Student: The target is D,D-heptose 1,7-bisphosphate phosphatase from Desulfobacterales.

Target sequence: MPITTVFIDRDGVINQDSPHYIKTVDEFHFLPRSPEAFALLKAHGLSAMVITNQSVIGRGWVTRKTLSAIFDKMTAGIEAAGGSVDGIFFCPHTPDDGCACRKPKPGLIHDACNTHGIDPASSAMIGDSAKDILCGKAAGCAATVLVRTGTPDKALAALDAEGQRPDHVADTLFDAVRWVLDTLGS

Starting minibinder: QSPEVRKKLAGFAEEFRKAYEEYKKTGDKKVLFKVQDKYILSNEEFELVKKQLGLEEELKELEEILDDDK

A model of the two together, with the target as the first chain:
């Protein structure tokens, strides 16, 4: 089945992560070639959907207005490189809130699929952590890719403890997108 | 750094040291989060506290707690 859609985690994949979260527009910094990865997807006719846990909202550290401004900086930088962001889905909850949307639960991917008419079996999930890989698997994505731009040893150890592994490990988002196109493209 | 920022960081450091001692005694990580909620330091400000106010190991442990909750 040809891949039509890629679900992409934000922090540690698109932008540099922080142990203290991304709380302002100035704290958001693209990782190398992240905007070009979106441009490559667009050039091959694939949709790109951002899927991100943003507990900063539920913690009260970041307003929805500020989060929107961070997303605008992200989208603008991607567009300047010739890419597009076809949807943004985020979970505002803390781990203790017991919601249905926080990764590794598949709710955000289900929401994106319902909104955009996407079959999960025609999609891939790219993330930097175990919860991203588990989220993609729970949603029925055709492939899951771990990027090394987060903490890859921690992610792989956590996945191994769950008896799971990603279908591929890539150095960067750009490399992950290349792998998806080369391996799963029609 | 502005006088307002220096006062903010000194206040954070004083309250965080007290909360950290309570956390080590009780295991209650919520006391750490309350200090963080009160001051809401930028990432640059956390780096300044680590480097200049002697809290590097304590804040490293906070970072591990927060990473588990991300």
């Amino acid at each position: 089945m040809p891949i039509t859609t890629v679900f992409i985690d934000r922090d540690g994949v698109i932008n540099q992560d922080s142990p203290h979260y991304i709380k302002t527009v100035d704290e958001f910094h693209f990782l190398p070639r992240s905007p070009e990865a979106f441009a490559l997807l667009k050039a091959h006719g694939l949709s790109a959907m951002v899927i991100t846990n943003q507990s900063v909202i539920g913690r009260g550290w970041v307003t929805r207005k500020t989060l929107s401004a961070i997303f605008d900086k992200m989208t603008a930088g991607i567009e300047a490189a010739g890419g597009s962001v076809d949807g943004i889905f985020f979970c505002p909850h803390t781990p203790d809130d017991g919601c249905a949307c926080r990764k590794p639960k598949p709710g955000l991917i289900h929401d994106a699929c319902n909104t955009h008419g996407i079959d999960p079996a025609s999609s891939a999930m790219i993330g930097d952590s175990a919860k991203d890989i588990l989220c993609g698997k729970a949603a029925g994505c055709a492939a899951t890719v771990l990027v090394r731009t987060g903490t890859p040893d921690k992610a792989l150890a956590a996945l191994d403890a769950e008896g799971q592994r990603p279908d591929h490990v890539a150095d960067t988002l750009f490399d992950a997108v290349r792998w998806v196109l080369d391996t799963l493209g029609s | 750094q502005s006088p307002e920022v220096r006062k903010k960081l000194a206040g954070f450091a004083e309250e965080f040291r007290k909360a950290y001692e309570e956390y080590k005694k009780t295991g209650d990580k919520k006391v750490l989060f309350k200090v963080q909620d009160k001051y809401i330091l930028s990432n640059e400000e956390f780096e300044l506290v680590k480097k200049q106010l002697g809290l590097e190991e304590e804040l490293k442990e906070l970072e591990e707690i927060l990473d588990d909750d991300k």

None of these binders has been made or assayed, so every structure and binding effect is a prediction.

What does Q36M+F46I+K70R do to the binder?

Tutor: Q36 rests on target W61, and F46 on target H20. K70 forms a salt bridge with target D17 and also contacts S18, P19, Y21, R102 and K131. Predicted affinity increases, making this mutant the incumbent, the design that further changes build on. Those contacts persist, R70 adds a hydrogen bond to the target's P19 backbone, and binder L41's backbone bonds to target K23. The extra bonds may help, but no single change can take the credit.

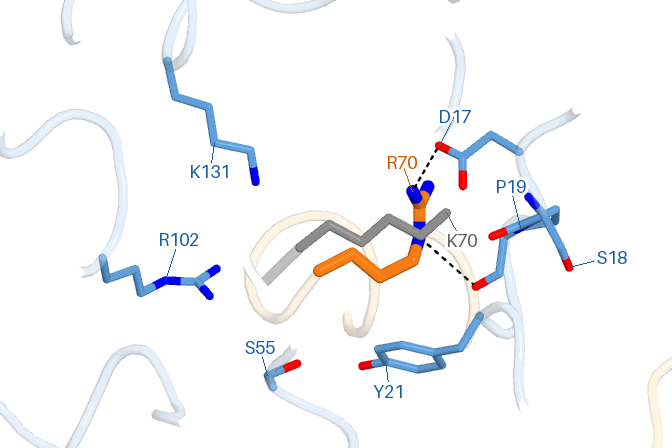
K70R, with the old side chain gray, the new one orange, and target residues including D17, S18 and P19 blue. In every panel, a dashed line is a polar contact in that particular model; the text counts only contacts that most of the models share.

Student: What about N43K+I46Y+L59T?

Tutor: N43 hydrogen-bonds to target S18, K23, E27 and the Y21 backbone. I46 lies against target H20, which L59 only grazes. The mutant comes out behind in the prediction. K43 and Y46 both touch H20, but the asparagine's bonds vanish and binder E63 loses H20. Lysine probably cannot replace an amide that both donates and accepts hydrogen bonds.

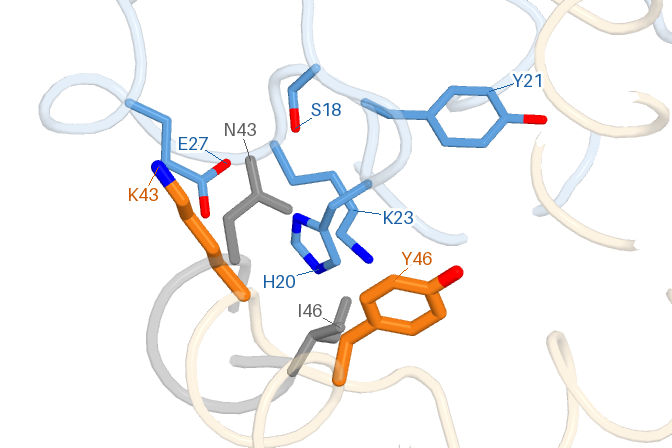
N43K+I46Y beside target S18, H20, Y21, K23 and E27.

Student: And N43S+R70Y?

Tutor: N43 holds that polar network, and R70 pairs with target D17. Predicted affinity decreases sharply. No reliable bound arrangement emerges, so I can only suspect that disturbing both polar sites is responsible.

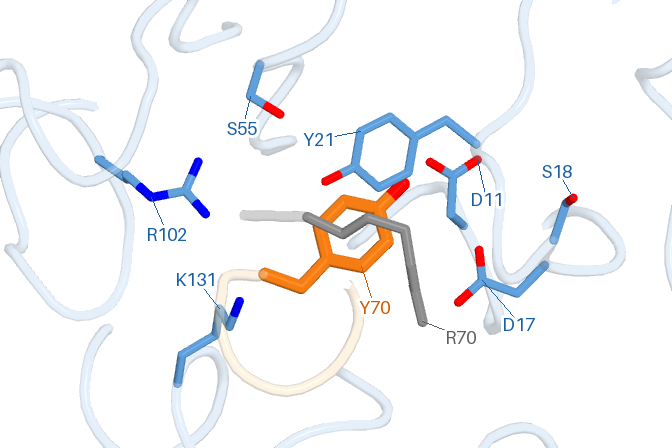
R70Y with target residues including D17, Y21 and R102.

Student: How does D68E fare?

Tutor: In the incumbent, D68 has no lasting target contact. The change is predicted to boost binding and is kept. E68 hydrogen-bonds to target R102 through its backbone, so the benefit may be indirect, perhaps because glutamate suits a helix better than aspartate does.

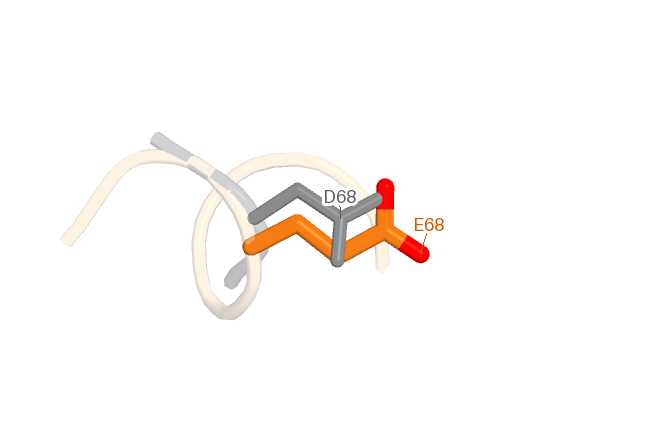
D68E, with no target residue near enough to draw.

Student: What happens with I40L+R70Y?

Tutor: I40, in a loop, touches target W61, while R70 bridges to target D17 and lies against P19 and Y21. The mutant falls far behind in the prediction. L40 still touches W61, but Y70 only skims the target, and binder F33 and L41 lose their contacts. Losing the salt bridge is a plausible cause, though I40L may contribute.

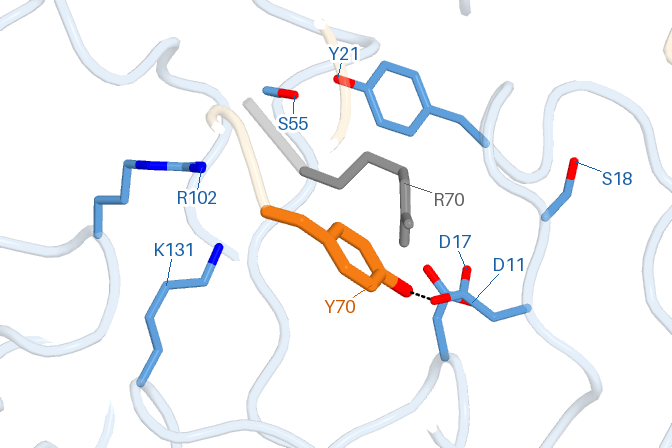
R70Y near target D11, D17, Y21, R102 and K131.

Student: And D37E alone?

Tutor: D37, in the second helix, hydrogen-bonds to target W61. Predicted affinity decreases. E37 leans on target G60 instead, and binder N43 loses a bond to target E27. Since the charge is unchanged, the shorter side chain probably has the better reach for W61.

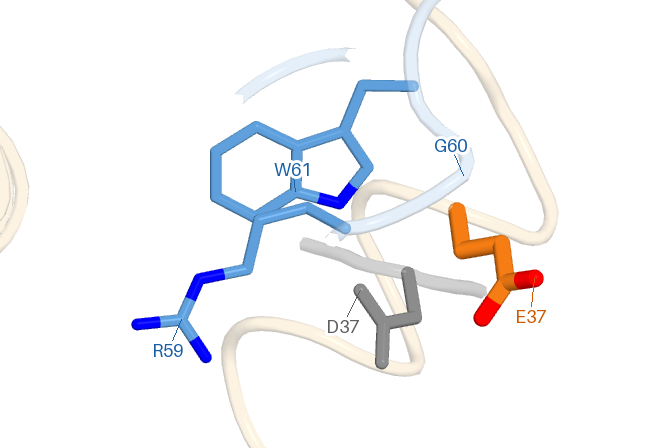
D37E beside target R59, G60 and W61.

Student: What does N43T+E63V+D67N do?

Tutor: N43 makes its network, E63 touches target P19 and hydrogen-bonds to H20, and D67 pairs with target K154. The combination is predicted to diminish binding greatly. T43 bonds only to E27, V63 keeps only P19, and N67 hardly reaches the target. Binder E64 picks up K154, apparently too little to offset so many lost polar contacts.

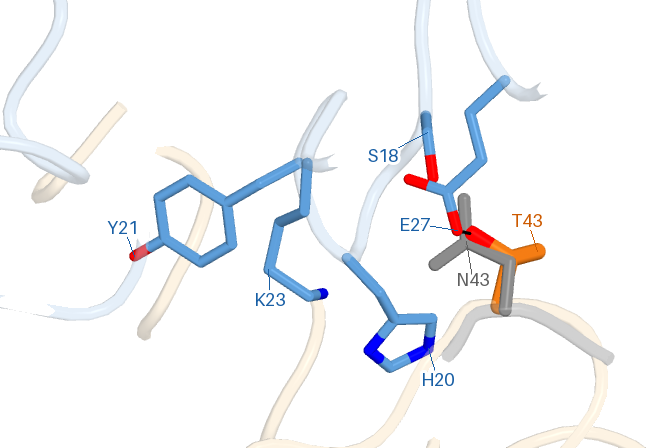
N43T among target S18, H20, Y21, K23 and E27.

Student: How about I46T+R70V?

Tutor: I46 sits against target H20, and R70 supplies the bridge to target D17. Predicted affinity decreases steeply, with no trustworthy complex to inspect. Valine lacks arginine's reach and charge, which could matter, but the changes cannot be separated.

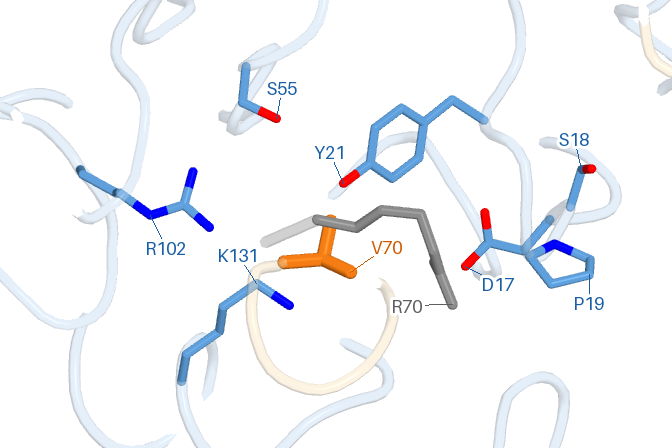
R70V with target residues including D17, P19 and Y21.

Student: And I46H+E63Y?

Tutor: Both original residues touch target H20, and E63 also hydrogen-bonds to it and touches P19. This mutant comes out behind in the prediction. The new rings retain the packing, but the H20 bond goes, as do binder N43's bonds to target S18, Y21 and one to E27. Bulk around H20 may disturb that neighboring network.

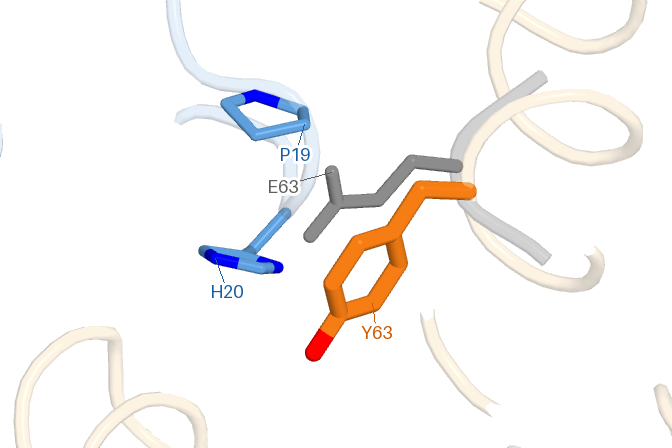
E63Y beside target P19 and H20.

Student: What comes of L9I+D67E?

Tutor: L9, in the first helix, has no regular target partner, while D67 pairs with target K154. Predicted affinity increases, and this becomes the incumbent. E67 keeps the salt bridge and also nestles against K154, plausibly thanks to its extra length. Binder R70 trades its hydrogen bond with target S18 for packing, and binder D69 leaves target P95. I9 makes no steady contact, though an effect on the fold remains possible.

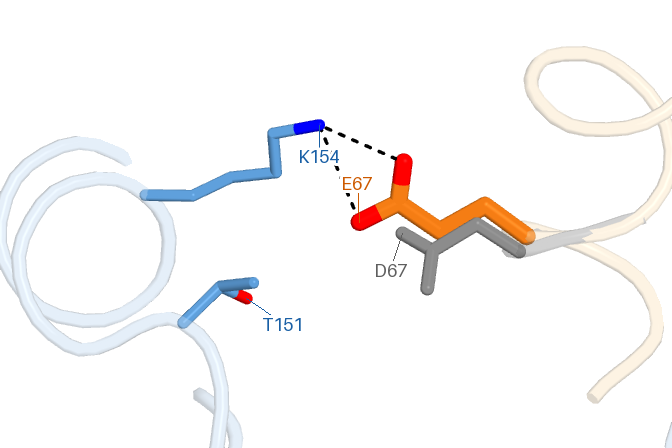
D67E near target T151 and K154.

Student: What about K50A+E68K+D69E?

Tutor: K50 brushes target H20, and E68's backbone bonds to target R102. D69 pairs with target R59 and hydrogen-bonds to Y21, S55 and R102. The prediction puts this mutant far behind. A50 and K68 have no stable contacts, and E69 retains R59 and R102 but loses Y21 and S55. Binder F33 and L41 also lose contacts. Aspartate may fit that site better, although the charge reversal at 68 could hurt too.

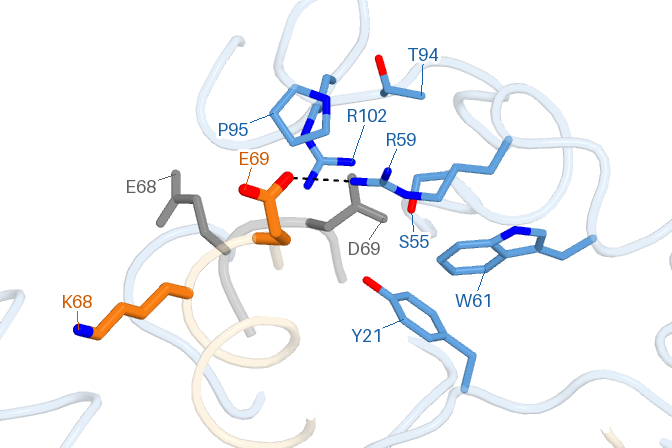
E68K+D69E with target residues including Y21, S55, R59 and R102.

Student: And L41F+L62E+L66R?

Tutor: L41's backbone bonds to target K23, L62 grazes target H20, and L66 rests on target Y21. These changes are predicted to diminish binding severely. Without a dependable bound structure, contacts cannot explain why. Replacing two leucines with charged residues might disrupt hydrophobic packing.

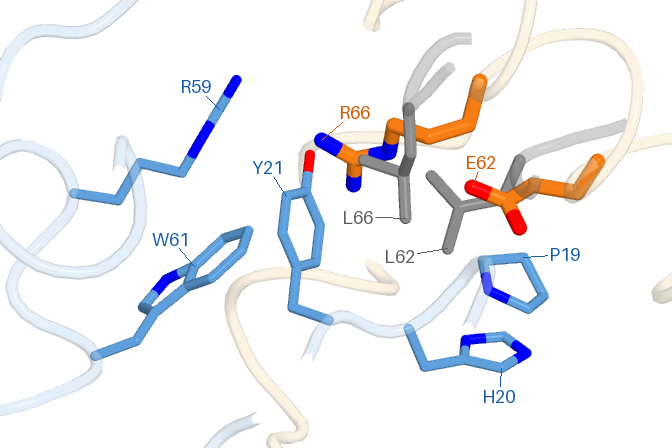
L62E+L66R with target residues including P19, H20 and Y21.

Student: How does E68Q compare?

Tutor: E68 reaches target R102 through its backbone. Predicted affinity is essentially unchanged, so the incumbent stays. Q68 makes the same bond, suggesting that a negative charge is unnecessary here.

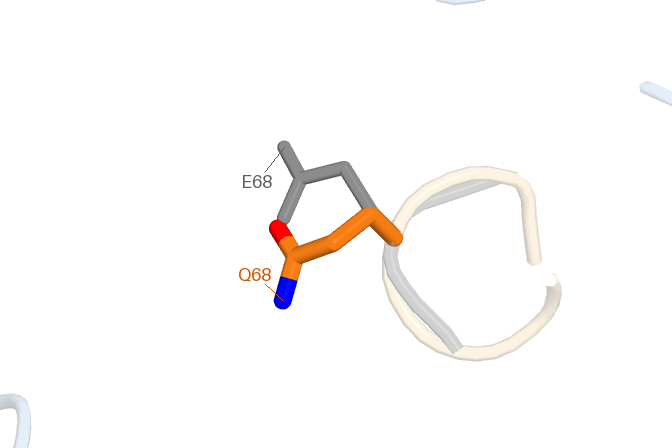
E68Q, with no target residue within drawing range.

Student: What does F33L+L62Y do?

Tutor: F33 lies against target R59 and W61, while L62 scarcely meets target H20. Predicted affinity decreases markedly. Y62 gains packing with H20, but L33 loses both partners. Binder M36, E68 and D69 also lose contacts with target W61, R102 and Y21, respectively. An aromatic ring suits arginine and tryptophan neighbors, so its removal may loosen this patch, though Y62 could share the blame.

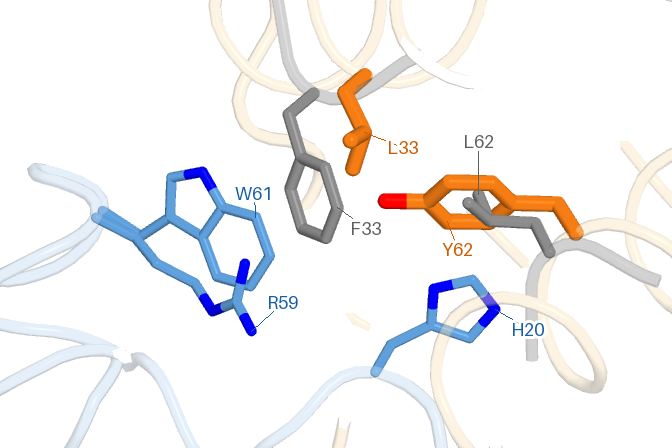
F33L+L62Y with target H20, R59 and W61.

Student: And D37E+E68W+D69E?

Tutor: D37 bonds to target W61, E68 to target R102, and D69 to target Y21, S55, R59 and R102. The mutant comes out far behind in the prediction. E37 touches target G60 and W61 without the hydrogen bond, and W68 finds no steady partner. E69 loses Y21 and S55 and approaches the like charge of target D96. Both longer acids probably fit poorly, but only D37E has a result on its own.

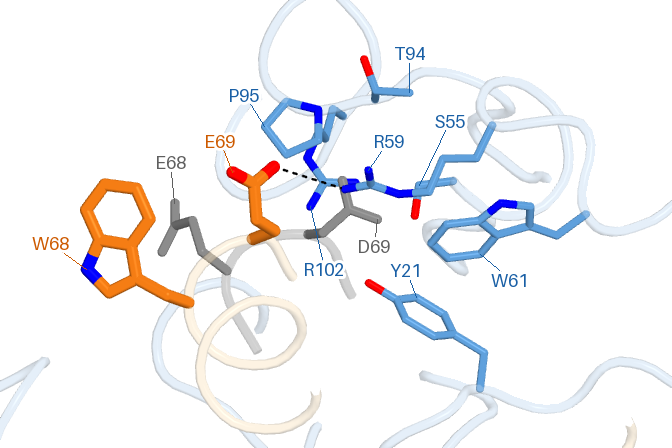
E68W+D69E with target residues including Y21, S55, R59 and R102.

Student: Which design is best overall?

Tutor: The incumbent carrying L9I+Q36M+F46I+D67E+D68E+K70R. It comes out far ahead of the start in the prediction, with a confidently modelled interface.

Final sequence: QSPEVRKKIAGFAEEFRKAYEEYKKTGDKKVLFKVMDKYILSNEEIELVKKQLGLEEELKELEEILEEDR

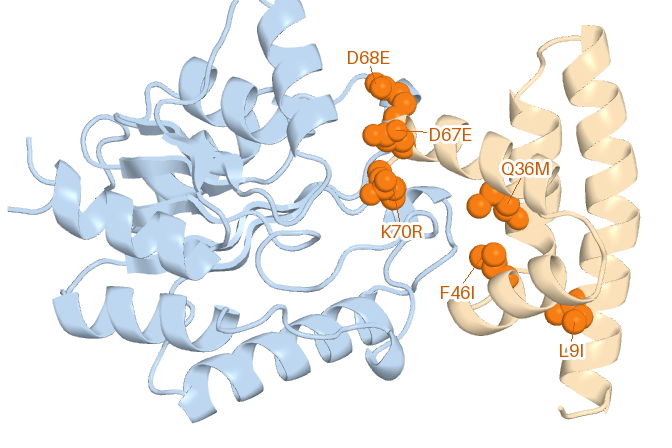
The whole final complex, with the target pale blue, the binder pale orange, and side chains that differ from the start as orange spheres.

Student: What does this target want from a binder?

Tutor: The predictions favor polar side chains of the appropriate length. On the binder, that means asparagine at 43 for target S18, Y21, K23 and E27, and arginine at 70 for target D17. They favor short aspartates at 37, for target W61, and at 69, for target Y21, S55 and R59. Longer glutamates suit 63, by target H20, and 67, by target K154. Position 68 bonds through its backbone and accepts glutamate or glutamine.

Nonpolar contacts complete the favored interface: binder F33, M36 and I40 on target W61, I46 on target H20, and L66 on target Y21.

The predictions discourage replacing binder N43 or F33, putting tyrosine or valine at 70, lengthening either aspartate, crowding target H20 with rings, or charging the leucine positions 62 and 66. Most of these preferences come from combined changes, so they remain inferences about the individual positions.